Side-chain replacements in an antibody Fv directed at a phosphopantetheine-binding protein

The starting design was an antibody Fv modelled against a phosphopantetheine-binding protein from Actinomycetes, with the loops of both chains spread over a surface of helices and connecting loops. All structures and effects on binding described here came from computation, not from experiment.

The target sequence was: MTNGAVQGVSAIPGERELRLLLAAPLELAEPAELDADANLVLLGLSSLEIMRMVGRWNKAGIPADFEALIEVPTLRAWVTYFAGLETSR

The starting design was: VH: QVQLVQSGAEVKKPGSSVKVSCKASGGTLSDPYVSWVRQAPGQGLEYLGYILFELSFPNYNEKFKGRVTITADKSTSTAYMELSSLRSEDTAVYYCARPLPYSEGGGPRIYVWGQGTMVTVSS VL: DVVMTQSPLSLPVTLGQPASISCRSSQSLLDSDGNLNLNWFQQRPGQSPRRLIYKGSNRVSGVPDRFSGSGSGTDFTLKISRVEAEDVGVYYCMQNLDSPRTFGQGTKLEIK

Folding the sequences together gives this model.
Amino acid sequence: MTNGAVQGVSAIPGERELRLLLAAPLELAEPAELDADANLVLLGLSSLEIMRMVGRWNKAGIPADFEALIEVPTLRAWVTYFAGLETSR
Amino acid sequence: QVQLVQSGAEVKKPGSSVKVSCKASGGTLSDPYVSWVRQAPGQGLEYLGYILFELSFPNYNEKFKGRVTITADKSTSTAYMELSSLRSEDTAVYYCARPLPYSEGGGPRIYVWGQGTMVTVSS
Amino acid sequence: DVVMTQSPLSLPVTLGQPASISCRSSQSLLDSDGNLNLNWFQQRPGQSPRRLIYKGSNRVSGVPDRFSGSGSGTDFTLKISRVEAEDVGVYYCMQNLDSPRTFGQGTKLEIK
Repeated sequence: MTNGAVQGVSAIPGERELRLLLAAPLELAEPAELDADANLVLLGLSSLEIMRMVGRWNKAGIPADFEALIEVPTLRAWVTYFAGLETSR
Repeated sequence: QVQLVQSGAEVKKPGSSVKVSCKASGGTLSDPYVSWVRQAPGQGLEYLGYILFELSFPNYNEKFKGRVTITADKSTSTAYMELSSLRSEDTAVYYCARPLPYSEGGGPRIYVWGQGTMVTVSS
Repeated sequence: DVVMTQSPLSLPVTLGQPASISCRSSQSLLDSDGNLNLNWFQQRPGQSPRRLIYKGSNRVSGVPDRFSGSGSGTDFTLKISRVEAEDVGVYYCMQNLDSPRTFGQGTKLEIK
């Protein structure tokens, strides 16, 4: 979703969207089966890819923080993190 | 076994556009994404981008941004790649590829590829 | 973009003999997480490419153990310990450290 600088309505990503977004970087055939507690970095998600994801979220108005995401790099932690952003608004 | 079937070869003039389709045959298996790659005669492979099927969310190689559009039609299990403002150096075989699901004998980093679509740009 | 340079571009080999293909990247492919972001692909005549090696040295499931990858930093090697007739084709290295993913120009392996 990077057709330039313009973004439509931005929603905080939930678990389903996060699983889909991880599919290409991790080369997953079945993102629905990703273990929510698996360490994404050990699975091959580079810090560079995380920084790119954070950049895209920030451009879309979602104030994602790289340090928070890398601290516990699991799908479960990321779902909780983003849910916390939604309720703190 | 699920196969990817691409549209037929095309001959195009410089300045025109081409739209290549890539359809999953025999199935409705949910794909997480479809990638597009091309191979010019006597050259290596070149990555164009991918689309997250469910989200209709494309990602492009910046070299092609502004000329390439990748779309998906979930109802027909078809992805499309359109390249505009064609030049002679765009002459290539264009491939789509997607991850091969475990139910089809796949696994991490194993892909199903389309048969390729030859696009020839000449005046 | 990361430039990937392969050598040789053409590699005639006698059946049963070893083969070695080199790939050099314009920047280090070792990321800060310890992953080596180098892959090897094979394209047999008339077929689609398939991945043989990922993360520098890991074989994809179903790839024969006569294929091995090695290297570090910017210099990488694909080895075939004993070439078989089915190994004829073009071999590509590919980096996936930086976007966009980029491929080497290919090495054509032929039986002489």

Residues are numbered sequentially along each chain, without an antibody numbering scheme. Heavy-chain CDR-H1 and CDR-H2 covered a nonpolar helical patch formed by target L20, L21, A23 and A24, while CDR-H3 lay along the target loop from E27 to E30. Target E27 formed salt bridges with heavy-chain R109 and light-chain R51, and a hydrogen bond with heavy-chain Y111. The light chain also reached target V41 and R52. Each round was compared with the parent sequence, meaning the best design up to that point.

In the first round, heavy-chain P32T in CDR-H1 was predicted to bind better and became the parent sequence. The proline had rested against target A23, A29 and P31, whereas the threonine made no lasting contact. Nearby, heavy-chain D31 took over from heavy-chain E54 as the salt-bridge partner of target R16, and heavy-chain Y102 gained contact with target A29. The benefit may therefore have been indirect, with removal of the rigid proline letting the loops settle differently.

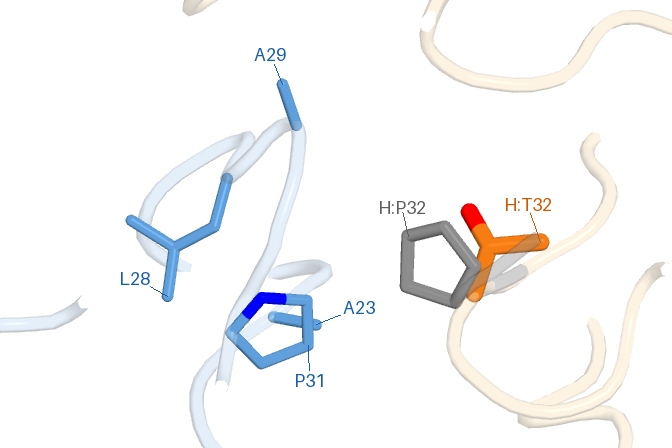
Heavy-chain P32T beside target A23, L28, A29 and P31, with the old side chain in gray, the new one in orange and target residues in blue. Only one of the repeated predictions is pictured each time, with dashes for its possible hydrogen bonds; the text follows the consensus of the predictions, so the two can differ.

Light-chain D33M in CDR-L1 left predicted affinity about the same and was not kept. The aspartate had no consistent contact in this parent sequence, and the methionine lay against target V41 and L42. Reaching this nonpolar pair with a flexible side chain was apparently not enough to help.

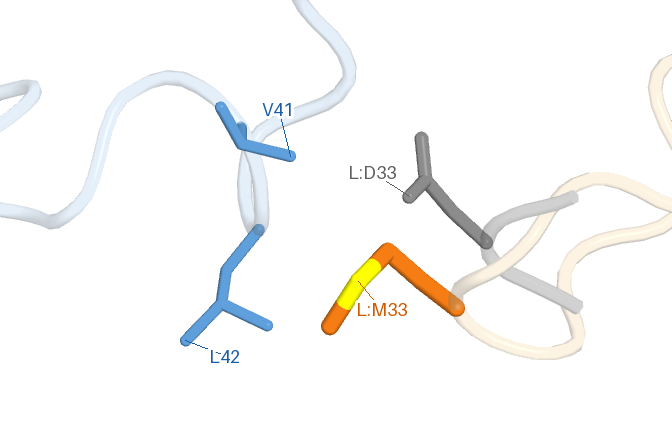
Light-chain D33M with target V41 and L42.

Heavy-chain Y50F in CDR-H2 performed on a par with the parent sequence in silico and was set aside. Either ring sat against target A24, suggesting that the tyrosine hydroxyl contributed little. An added contact between heavy-chain P101 and target E30 brought no evident benefit.

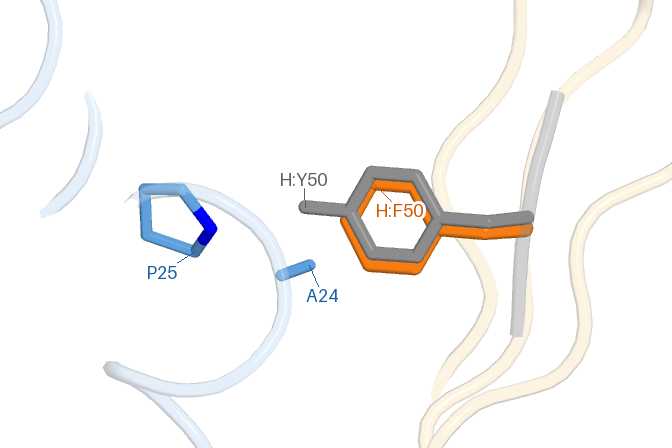
Heavy-chain Y50F near target A24 and P25.

With heavy-chain G107D in CDR-H3, predicted affinity fell sharply. The glycine had only grazed target A29, and the variant could not be placed reliably on the target, so contacts did not explain the loss. The loop may have needed glycine's backbone freedom, or the new negative charge may have been repelled by the acidic target loop.

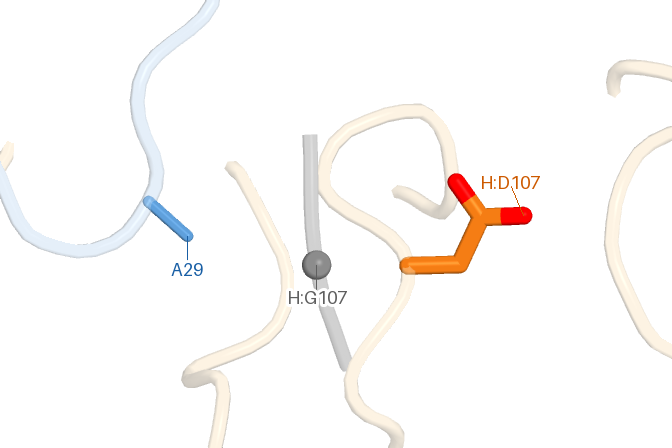
Heavy-chain G107D with target A29.

The heavy-chain pair Y50K + F57S, both in CDR-H2, was predicted to bind worse. The lysine still reached target A24, but the serine gave up the phenylalanine's contacts with target L21 and R56. New hydrogen bonds from light-chain D33 to target S47 did not compensate. Either the lost aromatic packing or a charge beside the nonpolar patch could have been responsible.

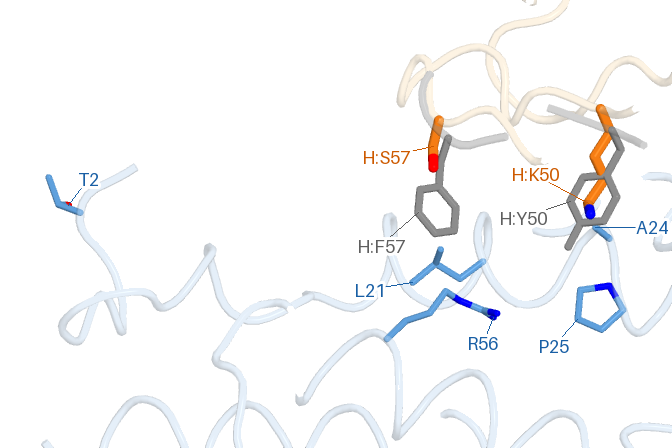
Heavy-chain Y50K + F57S with target L21, A24, P25 and R56.

Heavy-chain S30G + P108S, in CDR-H1 and CDR-H3, was about as likely to bind as the parent sequence, by the model, and was not carried forward. The serine had brushed target R16 and L20, and the proline target E27 and A29; neither successor held a contact. Small gains elsewhere, including a salt bridge from light-chain D98 to target R52, made no net difference.

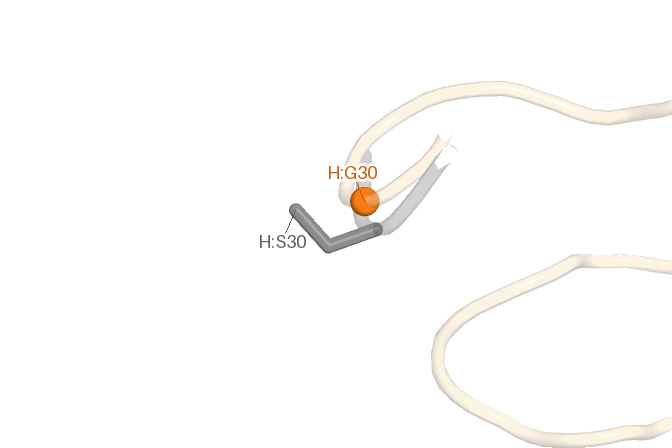
Heavy-chain S30G, with no target residue close enough to be drawn.

Heavy-chain Y33K in CDR-H1 underperformed by a wide margin in silico. The tyrosine had covered target A23 and A24, and no dependable bound arrangement emerged for the lysine variant. Alanines leave a shallow, nonpolar stretch on a helix, which a broad ring probably covered better than a charged side chain could.

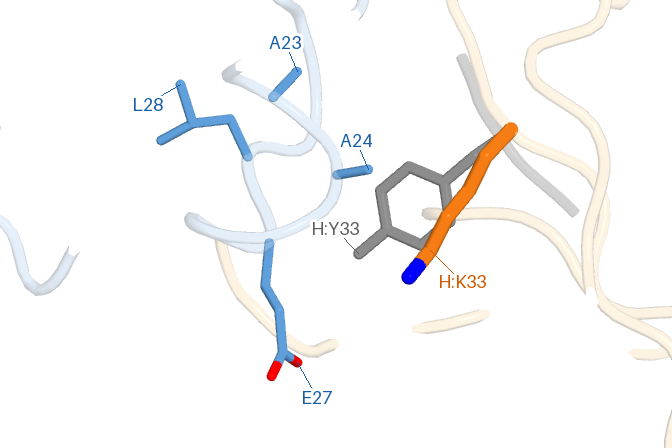
Heavy-chain Y33K beside target A23, A24, E27 and L28.

Predicted affinity rose with heavy-chain F57Q + light-chain N37F, and both replacements entered the parent sequence. The glutamine only skimmed target L21, where the phenylalanine had lain against target L21 and R56. In CDR-L1, the asparagine had lacked a stable partner, and the new ring settled on target G44 and S46. Such small residues leave the backbone accessible to a flat side chain, making this a plausible source of the gain, although neither replacement was tested alone.

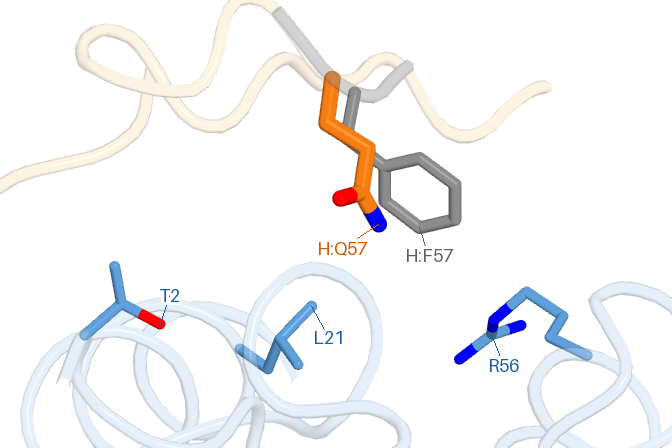
Heavy-chain F57Q with target T2, L21 and R56.

Heavy-chain Y111K in CDR-H3 made the design far less likely to bind, by the model. The tyrosine's hydrogen bond to target E27 disappeared, and the lysine scarcely reached that glutamate despite its complementary charge. The salt bridge between heavy-chain D31 and target R16 was also lost. The position seemed to depend on a donor held in place by a rigid ring, for which positive charge was no substitute.

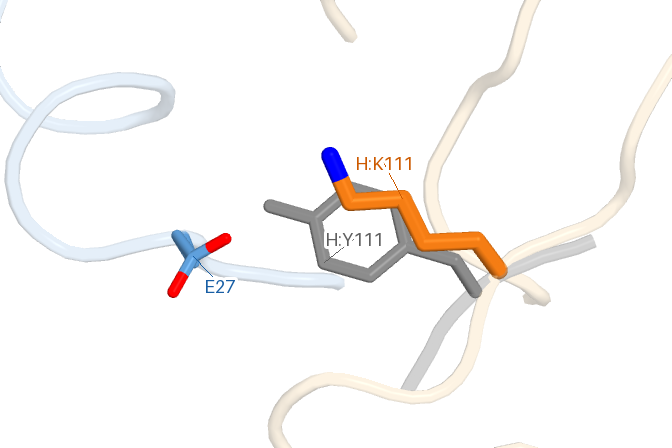
Heavy-chain Y111K with target E27.

The next round, heavy-chain Q57V, produced no appreciable change in predicted affinity, and the glutamine stayed. Its marginal contact with target L21 was absent with valine, suggesting that this contact had counted for little.

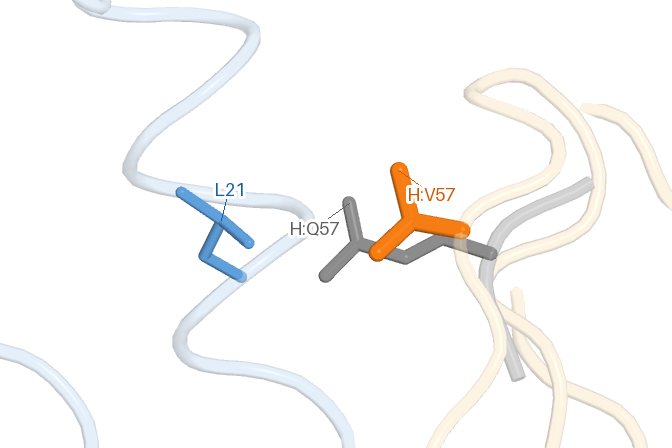
Heavy-chain Q57V near target L21.

Heavy-chain Y33D + light-chain N96R was predicted to bind much worse. The aspartate kept contact with target A24 but lost A23. In CDR-L3, where the asparagine had hardly met target E27, the arginine formed a salt bridge with it and a hydrogen bond to the backbone of target P25. However, light-chain R101 lost its own hold on target E27, so one arginine in effect displaced another. Heavy-chain L52 also left target L20, while heavy-chain E54 regained target R16. Loss of the tyrosine ring was a likely cause, given the earlier result with lysine, though the arginine may have contributed.

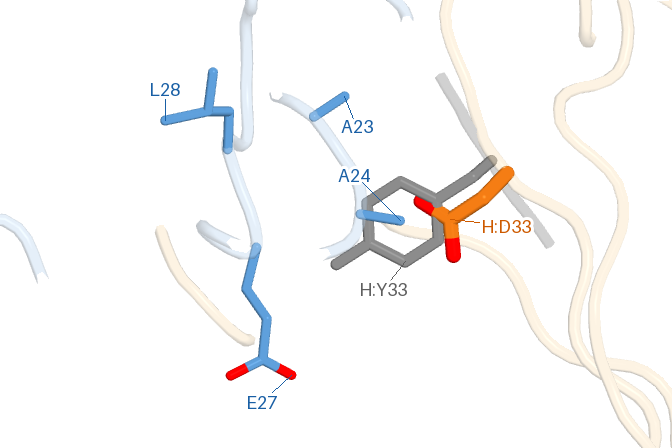
Heavy-chain Y33D beside target A23, A24, E27 and L28.

Light-chain D33Y outperformed the parent sequence in silico and was adopted. The aspartate had by then been touching target V41, and the tyrosine covered both V41 and L42. Heavy-chain R109 exchanged a backbone hydrogen bond with target E27 for a salt bridge to it and a hydrogen bond to the backbone of target L26, while light-chain K55 bonded to the backbone of target L43. Methionine had reached the same nonpolar pair without benefit in an earlier background, so the ring's shape or the accompanying polar contacts may have mattered more than hydrophobicity alone.

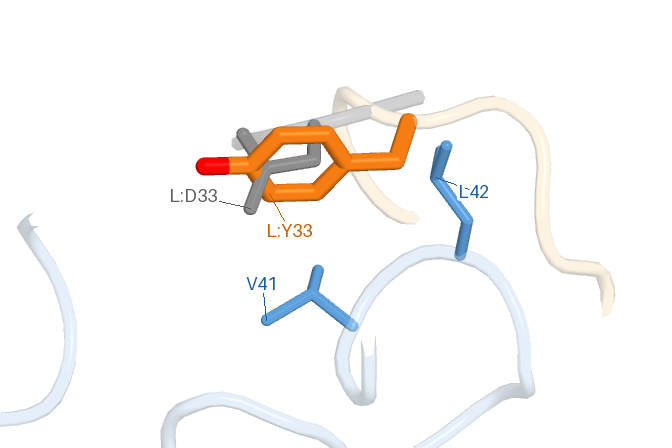
Light-chain D33Y with target V41 and L42.

Heavy-chain Y102P in CDR-H3 was predicted to bind about equally well and was not retained. Proline, which has no backbone amide hydrogen, stayed against target E30 but lost the backbone hydrogen bond to it and the contact with target A29. Heavy-chain R109 also lost its bond to target L26. New packing of heavy-chain P101 against target A29 and E30, and of heavy-chain D31 against target P31, may have offset these losses.

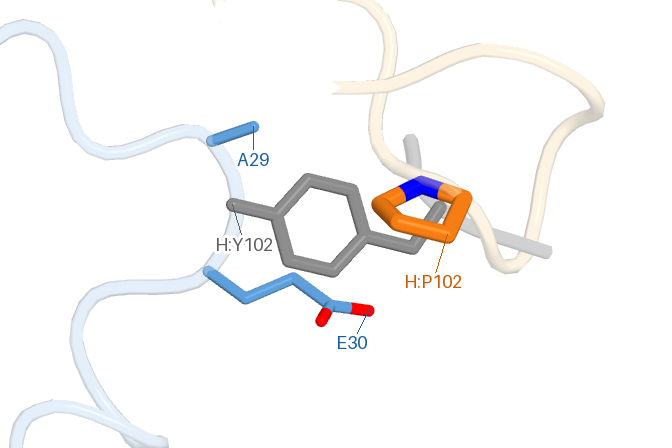
Heavy-chain Y102P near target A29 and E30.

By the model, heavy-chain L52V + P108R was more likely to bind, and it became the parent sequence. In CDR-H2, the shorter valine kept contact with target L20 and released L21. In CDR-H3, where the proline had made no sustained contact, the arginine lay along target L28 and donated hydrogen bonds to the backbone of target L26 and L43. Heavy-chain R109 gave up target L26 and its salt bridge, returning to a backbone bond with target E27, and heavy-chain Y33 lost a contact with that glutamate. Arginine's ability to span separate backbone carbonyls offered a reasonable explanation, but the two replacements were not separated.

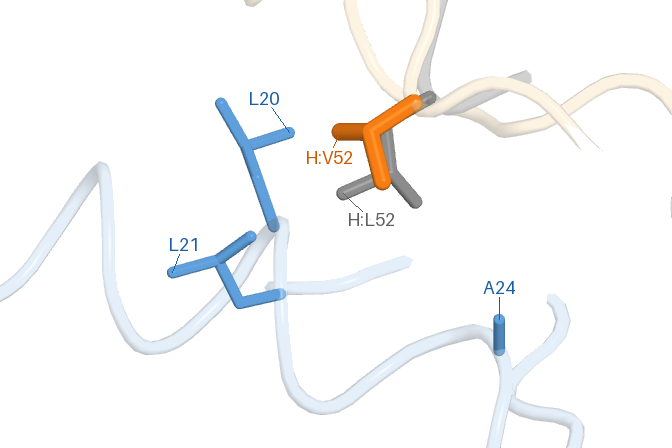
Heavy-chain L52V with target L20, L21 and A24.

Predicted affinity held roughly level with heavy-chain Y102R + R108G, so the parent sequence stood. The new arginine preserved the tyrosine's packing and backbone hydrogen bond with target E30 and added a salt bridge to target E33. The glycine lost all the contacts of its predecessor, but light-chain K55 took up the backbone of target L43, and heavy-chain R109 switched back to a salt bridge with target E27. Gains and losses may have cancelled.

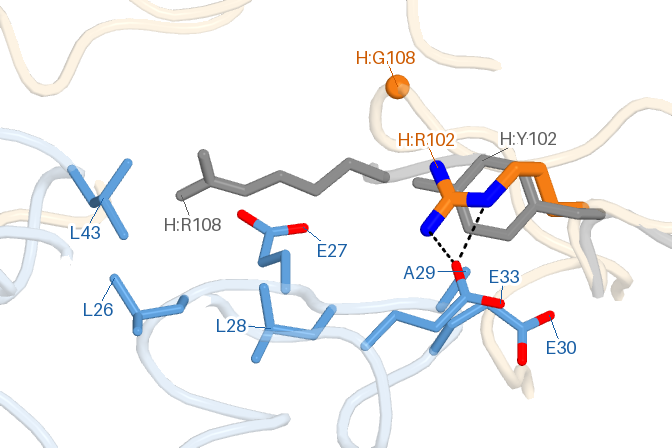
Heavy-chain Y102R + R108G with target L26 to E30, E33 and L43.

Heavy-chain S103Y + R109Y, both in CDR-H3, roughly matched the parent sequence in silico and was not adopted. Heavy-chain position 103 remained at the fringe of target E30. The tyrosine at heavy-chain position 109 still leaned on target E27 but lacked the backbone hydrogen bond, while light-chain K55 again bonded to target L43. The arginine thus appeared replaceable, perhaps because the glutamate had other charged partners.

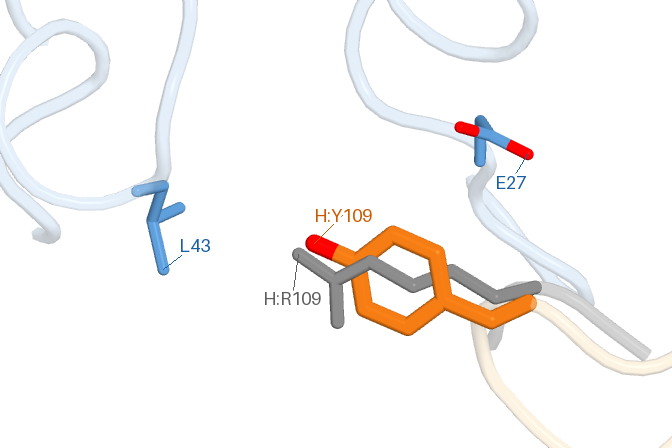
Heavy-chain R109Y near target E27 and L43.

The best design overall carried heavy-chain P32T + L52V + F57Q + P108R and light-chain D33Y + N37F. It was predicted to bind far better than the starting design, and its interface was modelled with confidence.

Its sequence was: VH: QVQLVQSGAEVKKPGSSVKVSCKASGGTLSDTYVSWVRQAPGQGLEYLGYIVFELSQPNYNEKFKGRVTITADKSTSTAYMELSSLRSEDTAVYYCARPLPYSEGGGRRIYVWGQGTMVTVSS VL: DVVMTQSPLSLPVTLGQPASISCRSSQSLLDSYGNLFLNWFQQRPGQSPRRLIYKGSNRVSGVPDRFSGSGSGTDFTLKISRVEAEDVGVYYCMQNLDSPRTFGQGTKLEIK

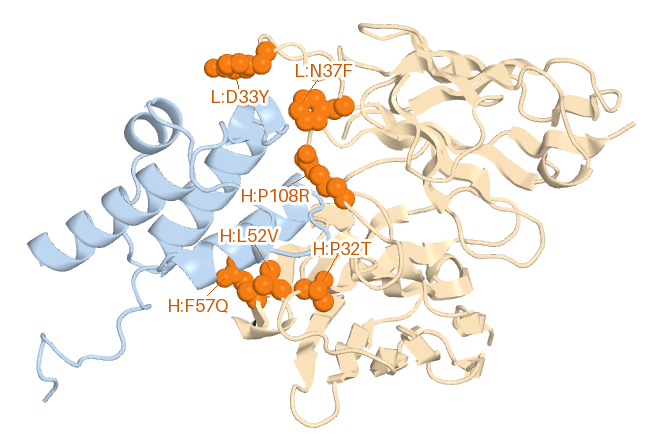
The whole final complex, with the target in pale blue, the binder in pale orange and the side chains that differ from the starting design as orange spheres.

Taken together, the predictions favored a binder that covered the target's nonpolar helix and surrounded target E27 with well-placed donors. On the helix, this meant tyrosine at heavy-chain position 33 over target A23 and A24, an aromatic ring at heavy-chain position 50, and aliphatic side chains at heavy-chain positions 52 and 55 by target L20 and L21. Target E27 was held by heavy-chain Y111 together with light-chain R51 and R101. At the edges, heavy-chain D31 and light-chain D98 paired with target R16 and R52.

The predictions also favored threonine over proline at heavy-chain position 32, and tyrosine at light-chain position 33 against target V41. Phenylalanine at light-chain position 37 and arginine at heavy-chain position 108 were supported only as members of paired replacements, while heavy-chain positions 102, 103 and 109 tolerated the alternatives tried. The changes to avoid, by the model, were charged side chains in place of heavy-chain Y33, G107 or Y111 and, less severely, the joint loss of the rings at heavy-chain positions 50 and 57. An added contact or a complementary charge did not reliably raise predicted affinity, particularly where it displaced an interaction already in place.